# Reshaping a nanobody against a DUF1491 domain-containing protein

The starting design is a nanobody that meets its target, a DUF1491 domain-containing protein from Hyphomicrobiales, with its CDR loops and part of its framework. Every structure and outcome here comes from prediction, and nothing has been measured.

Target sequence: MRLTSEFWVSALVRRINGSGAFAALSNKGAVEAGAIFIKFRNADGSYDLFGPAPQMVYDQTKPDERLFTALKAGVAEMEINDDLEKQKRWDRDLWIVEIEDYRGDRSELFPVAKEI

Starting nanobody: QVQLQESGGGLVQAGGSLRLSCAASGFTFLILYMGWYRQAPGKEREFVAAIDFNGGINYADSVKGRFTISRDNAKNTVYLQMNSLKPEDTAVYYCAALGLRGYIIDEYWGQGTQVTVSS

Predicted complex (target, then binder):
């Protein structure tokens, strides 16, 4: 059974905050299936932005996995915020999770598709 | 050269239907969203409907239940079926896309097609 977007995001935020890092929602989206975007602050102060991966890169043996793709990497926060404002104009139901100060293995938080 | 070309606009009586088409060409990169905005005289351009690259669909509240967006991926074309049209739907309708080229996210716009709904 696939988790709702709300449950998935809430679980992620709790896990990160429980680890001593910081996570917060900066936008609440549609409960069931709202697209999830992740704004990740790197150790050097730059940011990465992740959004839902294209359907063609999903592993068909894992149809319930929420797979992400990098939309921006190693950029200033303003550039991420500009991109997210563009996305919100097209999809008011999207979720935005912001993550800071996470020291662990990011791949354990959310899966990222290989480059296409 | 990226191009979005609208067609299907025109004059229709209230309660009628129109189907808009938008053909995309010149996109050698991922189109994140493709869809429709509209602008009535003296008003701001407003969102109507969009399809994302995974098939997710969004509608403005004012058109839900009356308009249906669809896509033909083989032709890189989106359609907007507009039923139960009202005079307040009168506007220039723009096909639009949000594209991802490398790490650059930009908007692309068509030239617009007029839809006029008479009472």
């Amino acid at each position: 059974m696939r988790l709702t977007s709300e449950f998935w995001v809430s679980a992620l935020v709790r896990r990160i905050n429980g680890s001593g890092a910081f996570a917060a929602l900066s936008n609440k989206g549609a409960v069931e299936a709202g697209a999830i975007f992740i704004k990740f602050r790197n150790a050097d102060g730059s940011y990465d932005l992740f959004g839902p991966a294209p359907q063609m890169v999903y592993d068909q043996t894992k149809p319930d996995e929420r797979l992400f793709t990098a939309l921006k990497a190693g950029v200033a926060e303003m550039e991420i915020n500009d991109d997210l404002e563009k996305q919100k104009r097209w999809d008011r139901d999207l979720w935005i999770v912001e993550i800071e100060d996470y020291r662990g293995d990011r791949s354990e938080l959310f899966p990222v598709a290989k480059e296409i | 050269q990226v191009q979005l070309q609208e067609s299907g606009g025109g004059l229709v009586q209230a309660g009628g239907s129109l189907r808009l088409s938008c053909a995309a060409s010149g996109f050698t990169f991922l189109i994140l969203y493709m869809g429709w905005y509209r602008q009535a005289p003296g008003k701001e351009r407003e969102f109507v409907a969009a399809i994302d690259f995974n098939g997710g669909i969004n509608y403005a509240d004012s058109v839900k239940g009356r308009f249906t967006i669809s896509r033909d991926n083989a032709k890189n074309t989106v359609y907007l079926q507009m039923n139960s049209l009202k005079p307040e739907d009168t506007a220039v309708y723009y096909c639009a896309a949000l594209g991802l080229r490398g790490y650059i996210i930009d908007e692309y716009w068509g030239q617009g097609t007029q839809v006029t709904v008479s009472s």

Numbering runs sequentially along each chain and follows no antibody scheme. The binder's Y33, Y37, F47, A50, A96 and L98 gather around W90 on a target helix, while its E107 forms a salt bridge with the neighbouring target R89. CDR2 lies against the target's A53, P54, Q55 and D91, and CDR3 extends to the target's L71 and K72. Each round builds on the running best, which at first is this design.

## Round 1: G102D

The binder's G102, in CDR3, has no steady contact with the target. What happens when it becomes aspartate?

The modelled interaction gets stronger, and G102D is kept. D102 makes no lasting contact either, so the contacts do not explain the gain. Replacing a flexible glycine may help settle the loop.

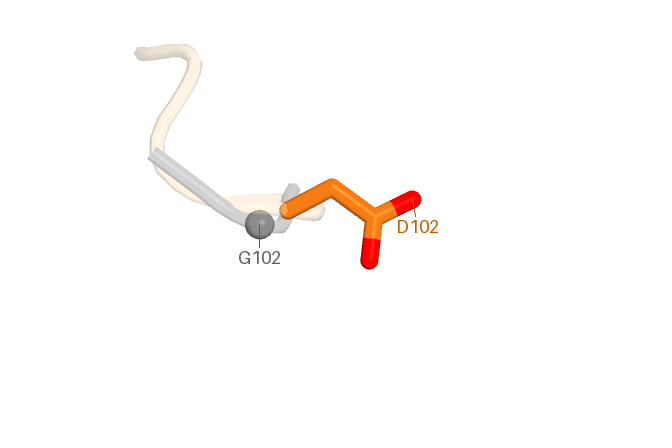
G102D is shown with the old residue gray and the new one orange; target residues, blue in close-ups, are too distant to appear here. Each close-up shows one of several predicted models, with close polar atoms joined by dashes; the text goes by what most predictions agree on, which may be fewer bonds.

## Round 2: F53I/N54Q

In CDR2, F53 rests against the target's P52, A53 and P54, while N54 hydrogen-bonds to the backbone of target A53 and Q55. How do isoleucine and glutamine fare in their places?

Together they strengthen the modelled interaction, and both carry forward. I53 still touches target P52 and P54. Q54 keeps the bond to target A53, lies against P52 and Y58, and hydrogen-bonds to Y58. Elsewhere, binder L100 meets target L71. Glutamine's longer reach plausibly helps, though this round cannot separate the changes.

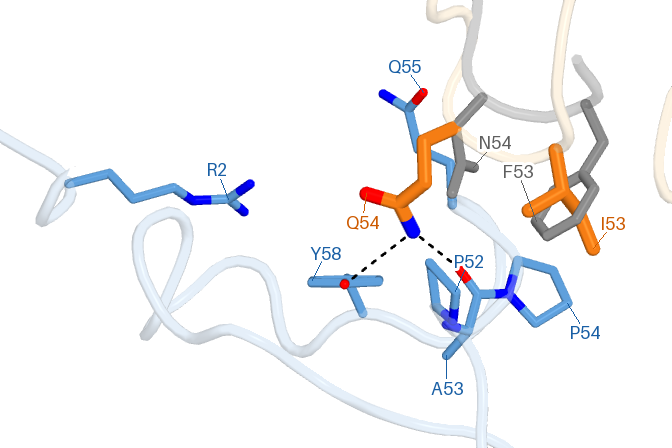
F53I/N54Q is shown beside target P52, A53, P54, Q55 and Y58.

## Round 3: Y103G

CDR3's Y103 leans on the target's L71 and K72, and its backbone hydrogen-bonds to K72. What does removing the side chain do?

The result is a stronger modelled interaction and a new running best. G103 preserves the backbone bond, and binder I105 now reaches target K72. The ring appears dispensable, and its removal may let the loop fit more closely.

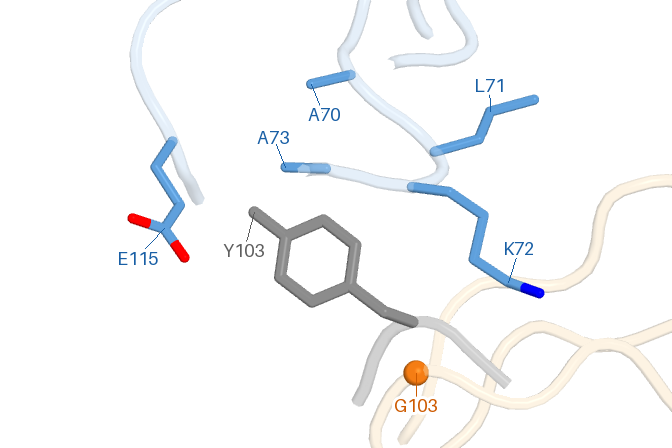
Y103G is shown with target L71, K72 and their neighbours.

## Round 4: Y33L

Y33, in CDR1, hydrogen-bonds to the target's Q87 and sits against Q87, W90 and D91. What if leucine takes its place?

The modelled interaction gets much weaker, so Y33 stays. The variant has no reliably predicted position on the target, leaving no new contacts to read. Leucine lacks both the hydroxyl and the flat ring, and either loss could matter.

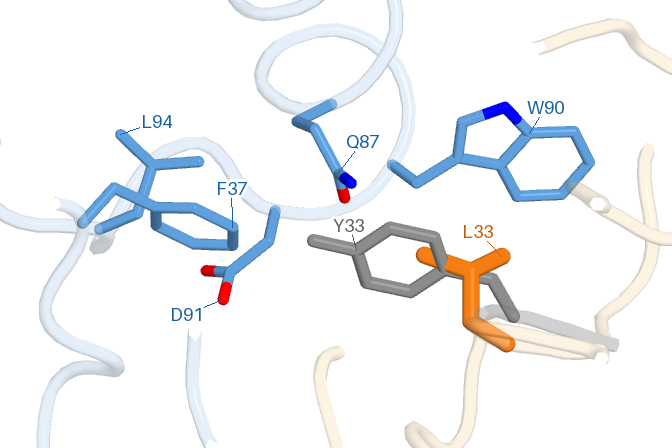
Y33L is shown near target F37, Q87, W90, D91 and L94.

## Round 5: N58I

The binder's N58, in CDR2, touches target D91. How does a nonpolar isoleucine compare?

It makes the modelled interaction stronger, and N58I joins the running best. I58 touches the same target residue, so no new partner accounts for the gain. It may simply fill the space more fully.

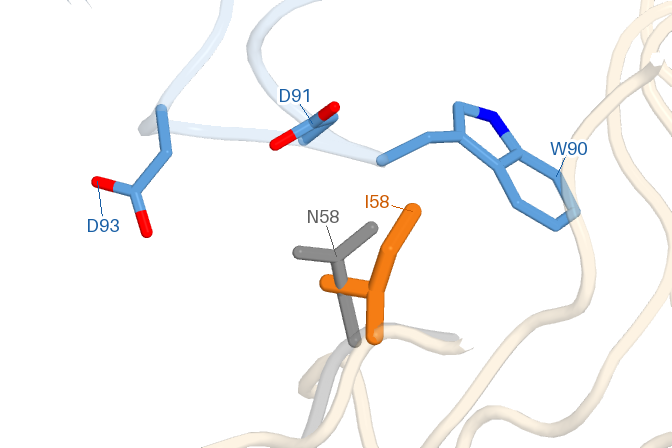
N58I appears alongside target W90, D91 and D93.

## Round 6: E107R

E107, in CDR3, forms a salt bridge with target R89 and a hydrogen bond with target W90. What follows from reversing its charge?

The modelled interaction weakens sharply, and the change is dropped. No dependable arrangement of the complex emerges. Arginine would remove the salt bridge and bring a positive charge near the target's R89 and K86, a likely source of repulsion.

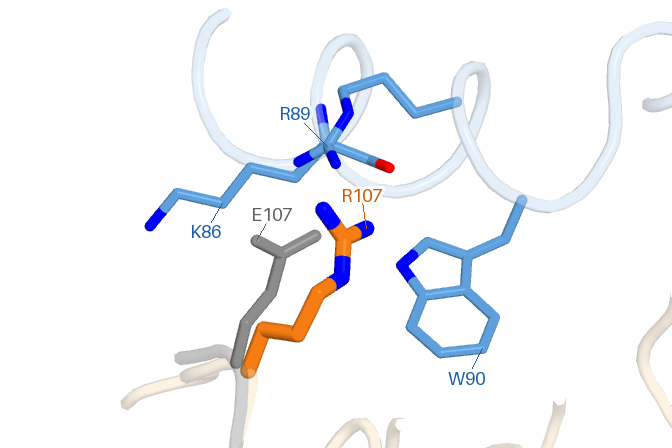
E107R is laid onto the earlier design's pose, beside target K86, R89 and W90.

## Round 7: I58V

The binder's I58 rests on target D91. Does it matter if this CDR2 side chain is trimmed to valine?

The modelled interaction gets weaker, and I58 remains. Valine still reaches target D91, but with one carbon fewer it probably covers that surface less well.

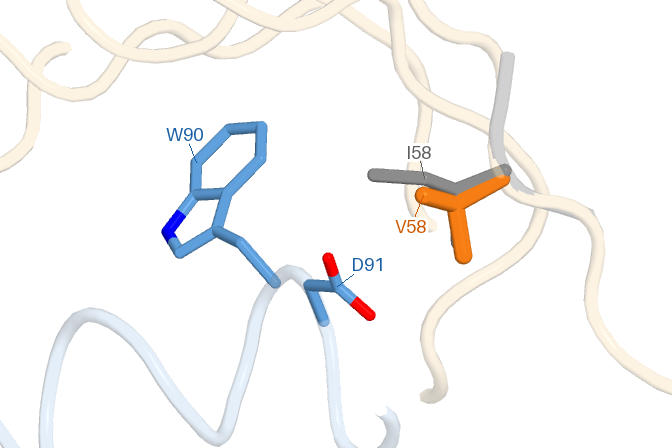
I58V is shown next to target W90 and D91.

## Round 8: Q54N

CDR2's Q54 lies against target P52 and Y58, hydrogen-bonding to Y58 and to the backbone of A53. What happens when the original asparagine returns, with binder I53 still in place?

A much weaker modelled interaction results, so Q54 is retained. N54 holds on to target P52 and A53 but loses Y58, and binder I105 slips off target K72. This isolates position 54 and suggests that glutamine's extra carbon is what carries the amide to target Y58.

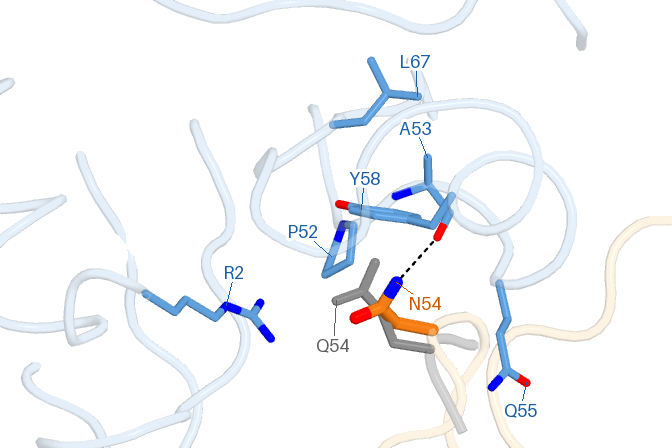
Q54N is shown with target residues including P52, A53, Q55 and Y58.

## Round 9: G55A

G55, in CDR2, only grazes the target's Q55. What does adding a methyl group do?

The modelled interaction stays about the same, and the running best keeps glycine. Alanine also just brushes target Q55, so the methyl seems to be tolerated without finding anything useful to touch.

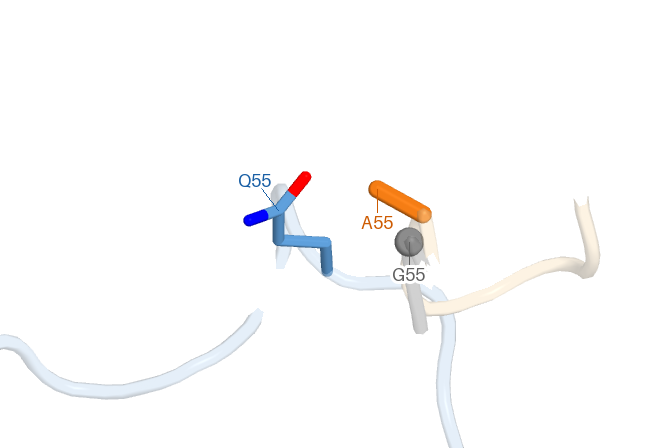
G55A is shown beside target Q55.

## Round 10: I105N

In CDR3, I105 sits against the target's K72 and D83 and makes a backbone hydrogen bond to its K86. How does polar asparagine fare among these charged residues?

The modelled interaction becomes far weaker, and I105 stays. N105 keeps the backbone bond and hydrogen-bonds to target D83, but no longer touches K72. Lysine has a long nonpolar stem, and covering it may be worth more than a hydrogen bond that competes with water.

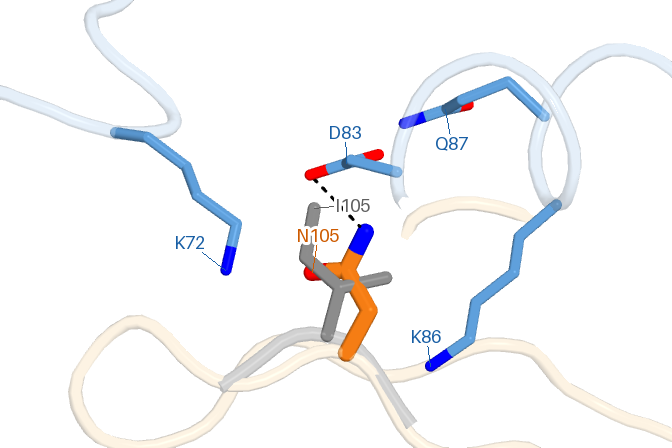
I105N appears among target K72, D83, K86 and Q87.

## Round 11: I58H

Suppose the binder's I58, which contacts target D91, becomes histidine. What difference does the ring make?

The modelled interaction is essentially unchanged, and isoleucine is kept. H58 also rests on target D91. Since histidine matches isoleucine while asparagine and valine trail it, sufficient bulk may count for more here than nonpolar character.

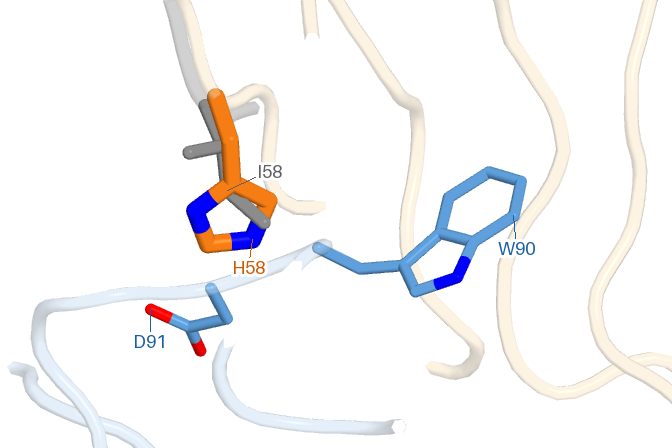
I58H is shown with target W90 and D91.

## Round 12: I53Y/L100K

CDR2's I53 touches target P52 and P54 and shares a backbone hydrogen bond with target Q55, while CDR3's L100 touches target L71. What comes of pairing tyrosine at 53 with lysine at 100?

The pair greatly weakens the modelled interaction, and neither is adopted. Y53 keeps the earlier contacts, adding target A53 and a hydrogen bond to the P52 backbone. K100 still meets target L71, and binder L98 gains target K86. These contacts do not explain the loss. Crowding by tyrosine or a charge beside leucine could be responsible, but neither change is tested alone.

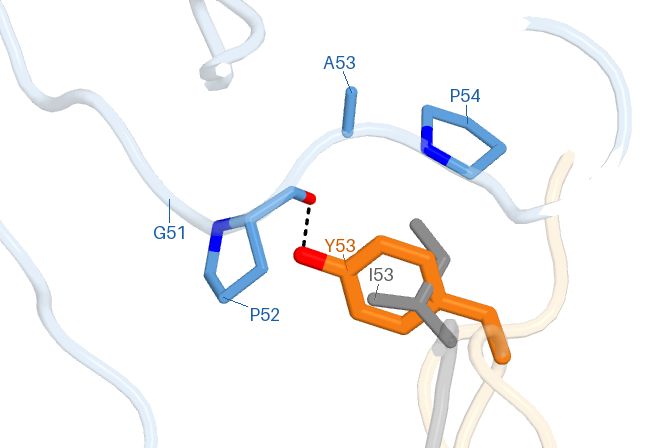
I53Y is shown against target G51, P52, A53 and P54.

## Round 13: Q54Y

The binder's Q54 links the target's P52, A53 and Y58. How does an aromatic side chain do there?

With tyrosine the modelled interaction is much weaker, so glutamine remains. Y54 touches target P52 and R2 and hydrogen-bonds to R2, giving up A53 and Y58. Binder I53 also loses target P52, and binder I105 loses target K72. As with asparagine, the missing link to target Y58 is a likely cause.

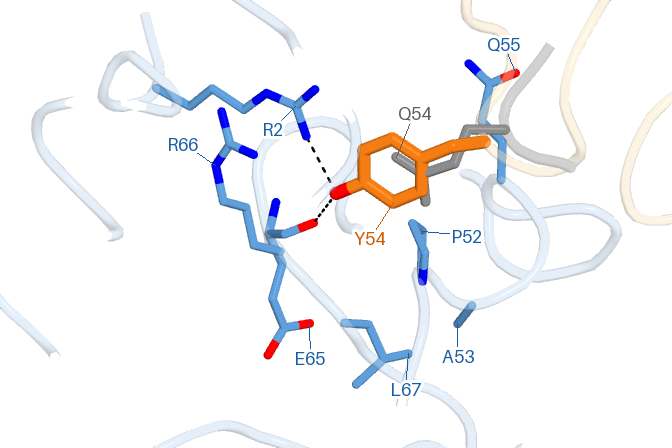
Q54Y appears with target residues including R2, P52, A53 and Q55.

## Round 14: Y33R/I105L

Binder Y33 engages target Q87, W90 and D91, while binder I105 engages target K72, D83 and K86. What happens with arginine and leucine in their places?

The modelled interaction gets far weaker, and both changes are discarded. R33 keeps the hydrogen bond to target Q87, touches W90 and D91, and forms a salt bridge with D91, but no longer lies against Q87. L105 keeps target D83 and the backbone bond, leaning on K86 in place of K72. Binder I58 also reaches target D93, and binder D106 forms a salt bridge with target K86. The new charge pairs may not repay the lost packing, though the blame cannot be assigned to either change.

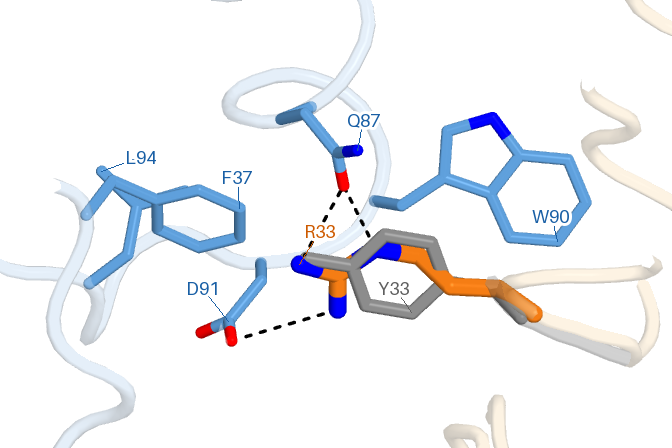
Y33R is shown near target F37, Q87, W90, D91 and L94.

## Round 15: L32Y

L32, in CDR1, makes only glancing contact with target L71 and Q87. What does the larger tyrosine do?

It weakens the modelled interaction greatly, and L32 stays. Y32 settles against target L71 and binder L98 gains target K86, while binder D52 is no longer near the like-charged target D91. Those shifts look helpful, but binder I105 loses target K72, hinting that the ring disturbs the wider fit.

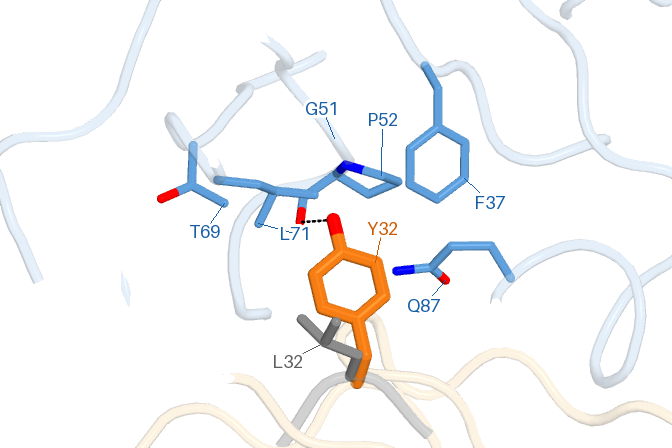
L32Y is shown with target residues including F37, L71 and Q87.

## Round 16: L30W

CDR1's L30 lightly brushes target P54, L71 and I116. How does tryptophan compare?

The modelled interaction comes out weaker, leaving the running best as it is. W30 rests on target P54, but binder I53 loses target P52 and binder I105 loses target K72. The bulky ring may win its contact by displacing others.

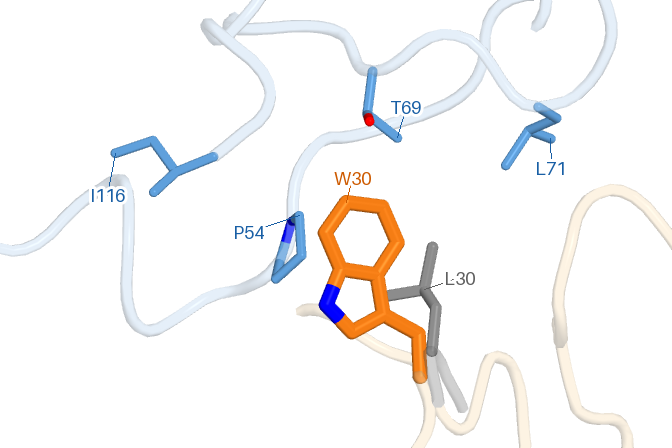
L30W appears beside target P54, T69, L71 and I116.

## The final design

The best design overall carries F53I/N54Q/N58I/G102D/Y103G, and its modelled interaction is far stronger than that of the start, with a confidently predicted interface.

Final nanobody: QVQLQESGGGLVQAGGSLRLSCAASGFTFLILYMGWYRQAPGKEREFVAAIDIQGGIIYADSVKGRFTISRDNAKNTVYLQMNSLKPEDTAVYYCAALGLRDGIIDEYWGQGTQVTVSS

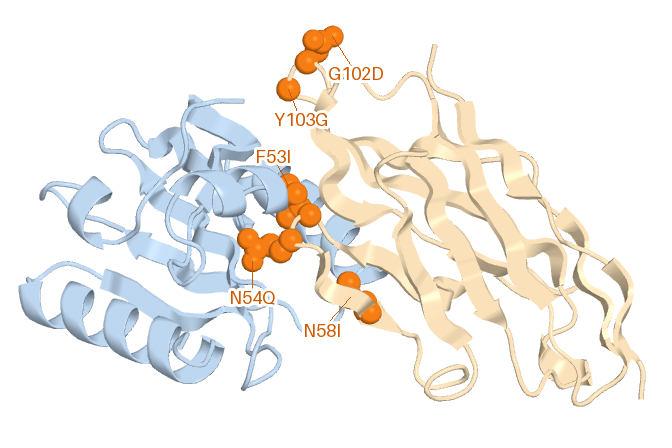
The whole final complex is shown with the target pale blue, the binder pale orange and the side chains that differ from the start as orange spheres.

## What does this target want from a binder?

The predictions favor a binder that surrounds target W90 with aromatic and nonpolar side chains, here Y33, Y37, F47, A50, A96 and L98. Along the same helix, they favor tyrosine at binder position 33, bonded to target Q87, and an acidic residue at 107, paired with target R89.

In CDR2, they favor glutamine at 54, long enough to reach target Y58, and the bulk of isoleucine or histidine at 58. Isoleucine at 53 fits against the target's prolines, though its own contribution is untested. In CDR3, they favor aspartate at 102, glycine at 103 and isoleucine at 105, with backbone hydrogen bonds to target K72 and K86.

They argue against large rings at binder positions 30, 32 and 54, shorter side chains at 54 and 58, leucine at 33, asparagine at 105 and arginine at 107. A new hydrogen bond or salt bridge is not expected to help here when it comes at the cost of existing packing.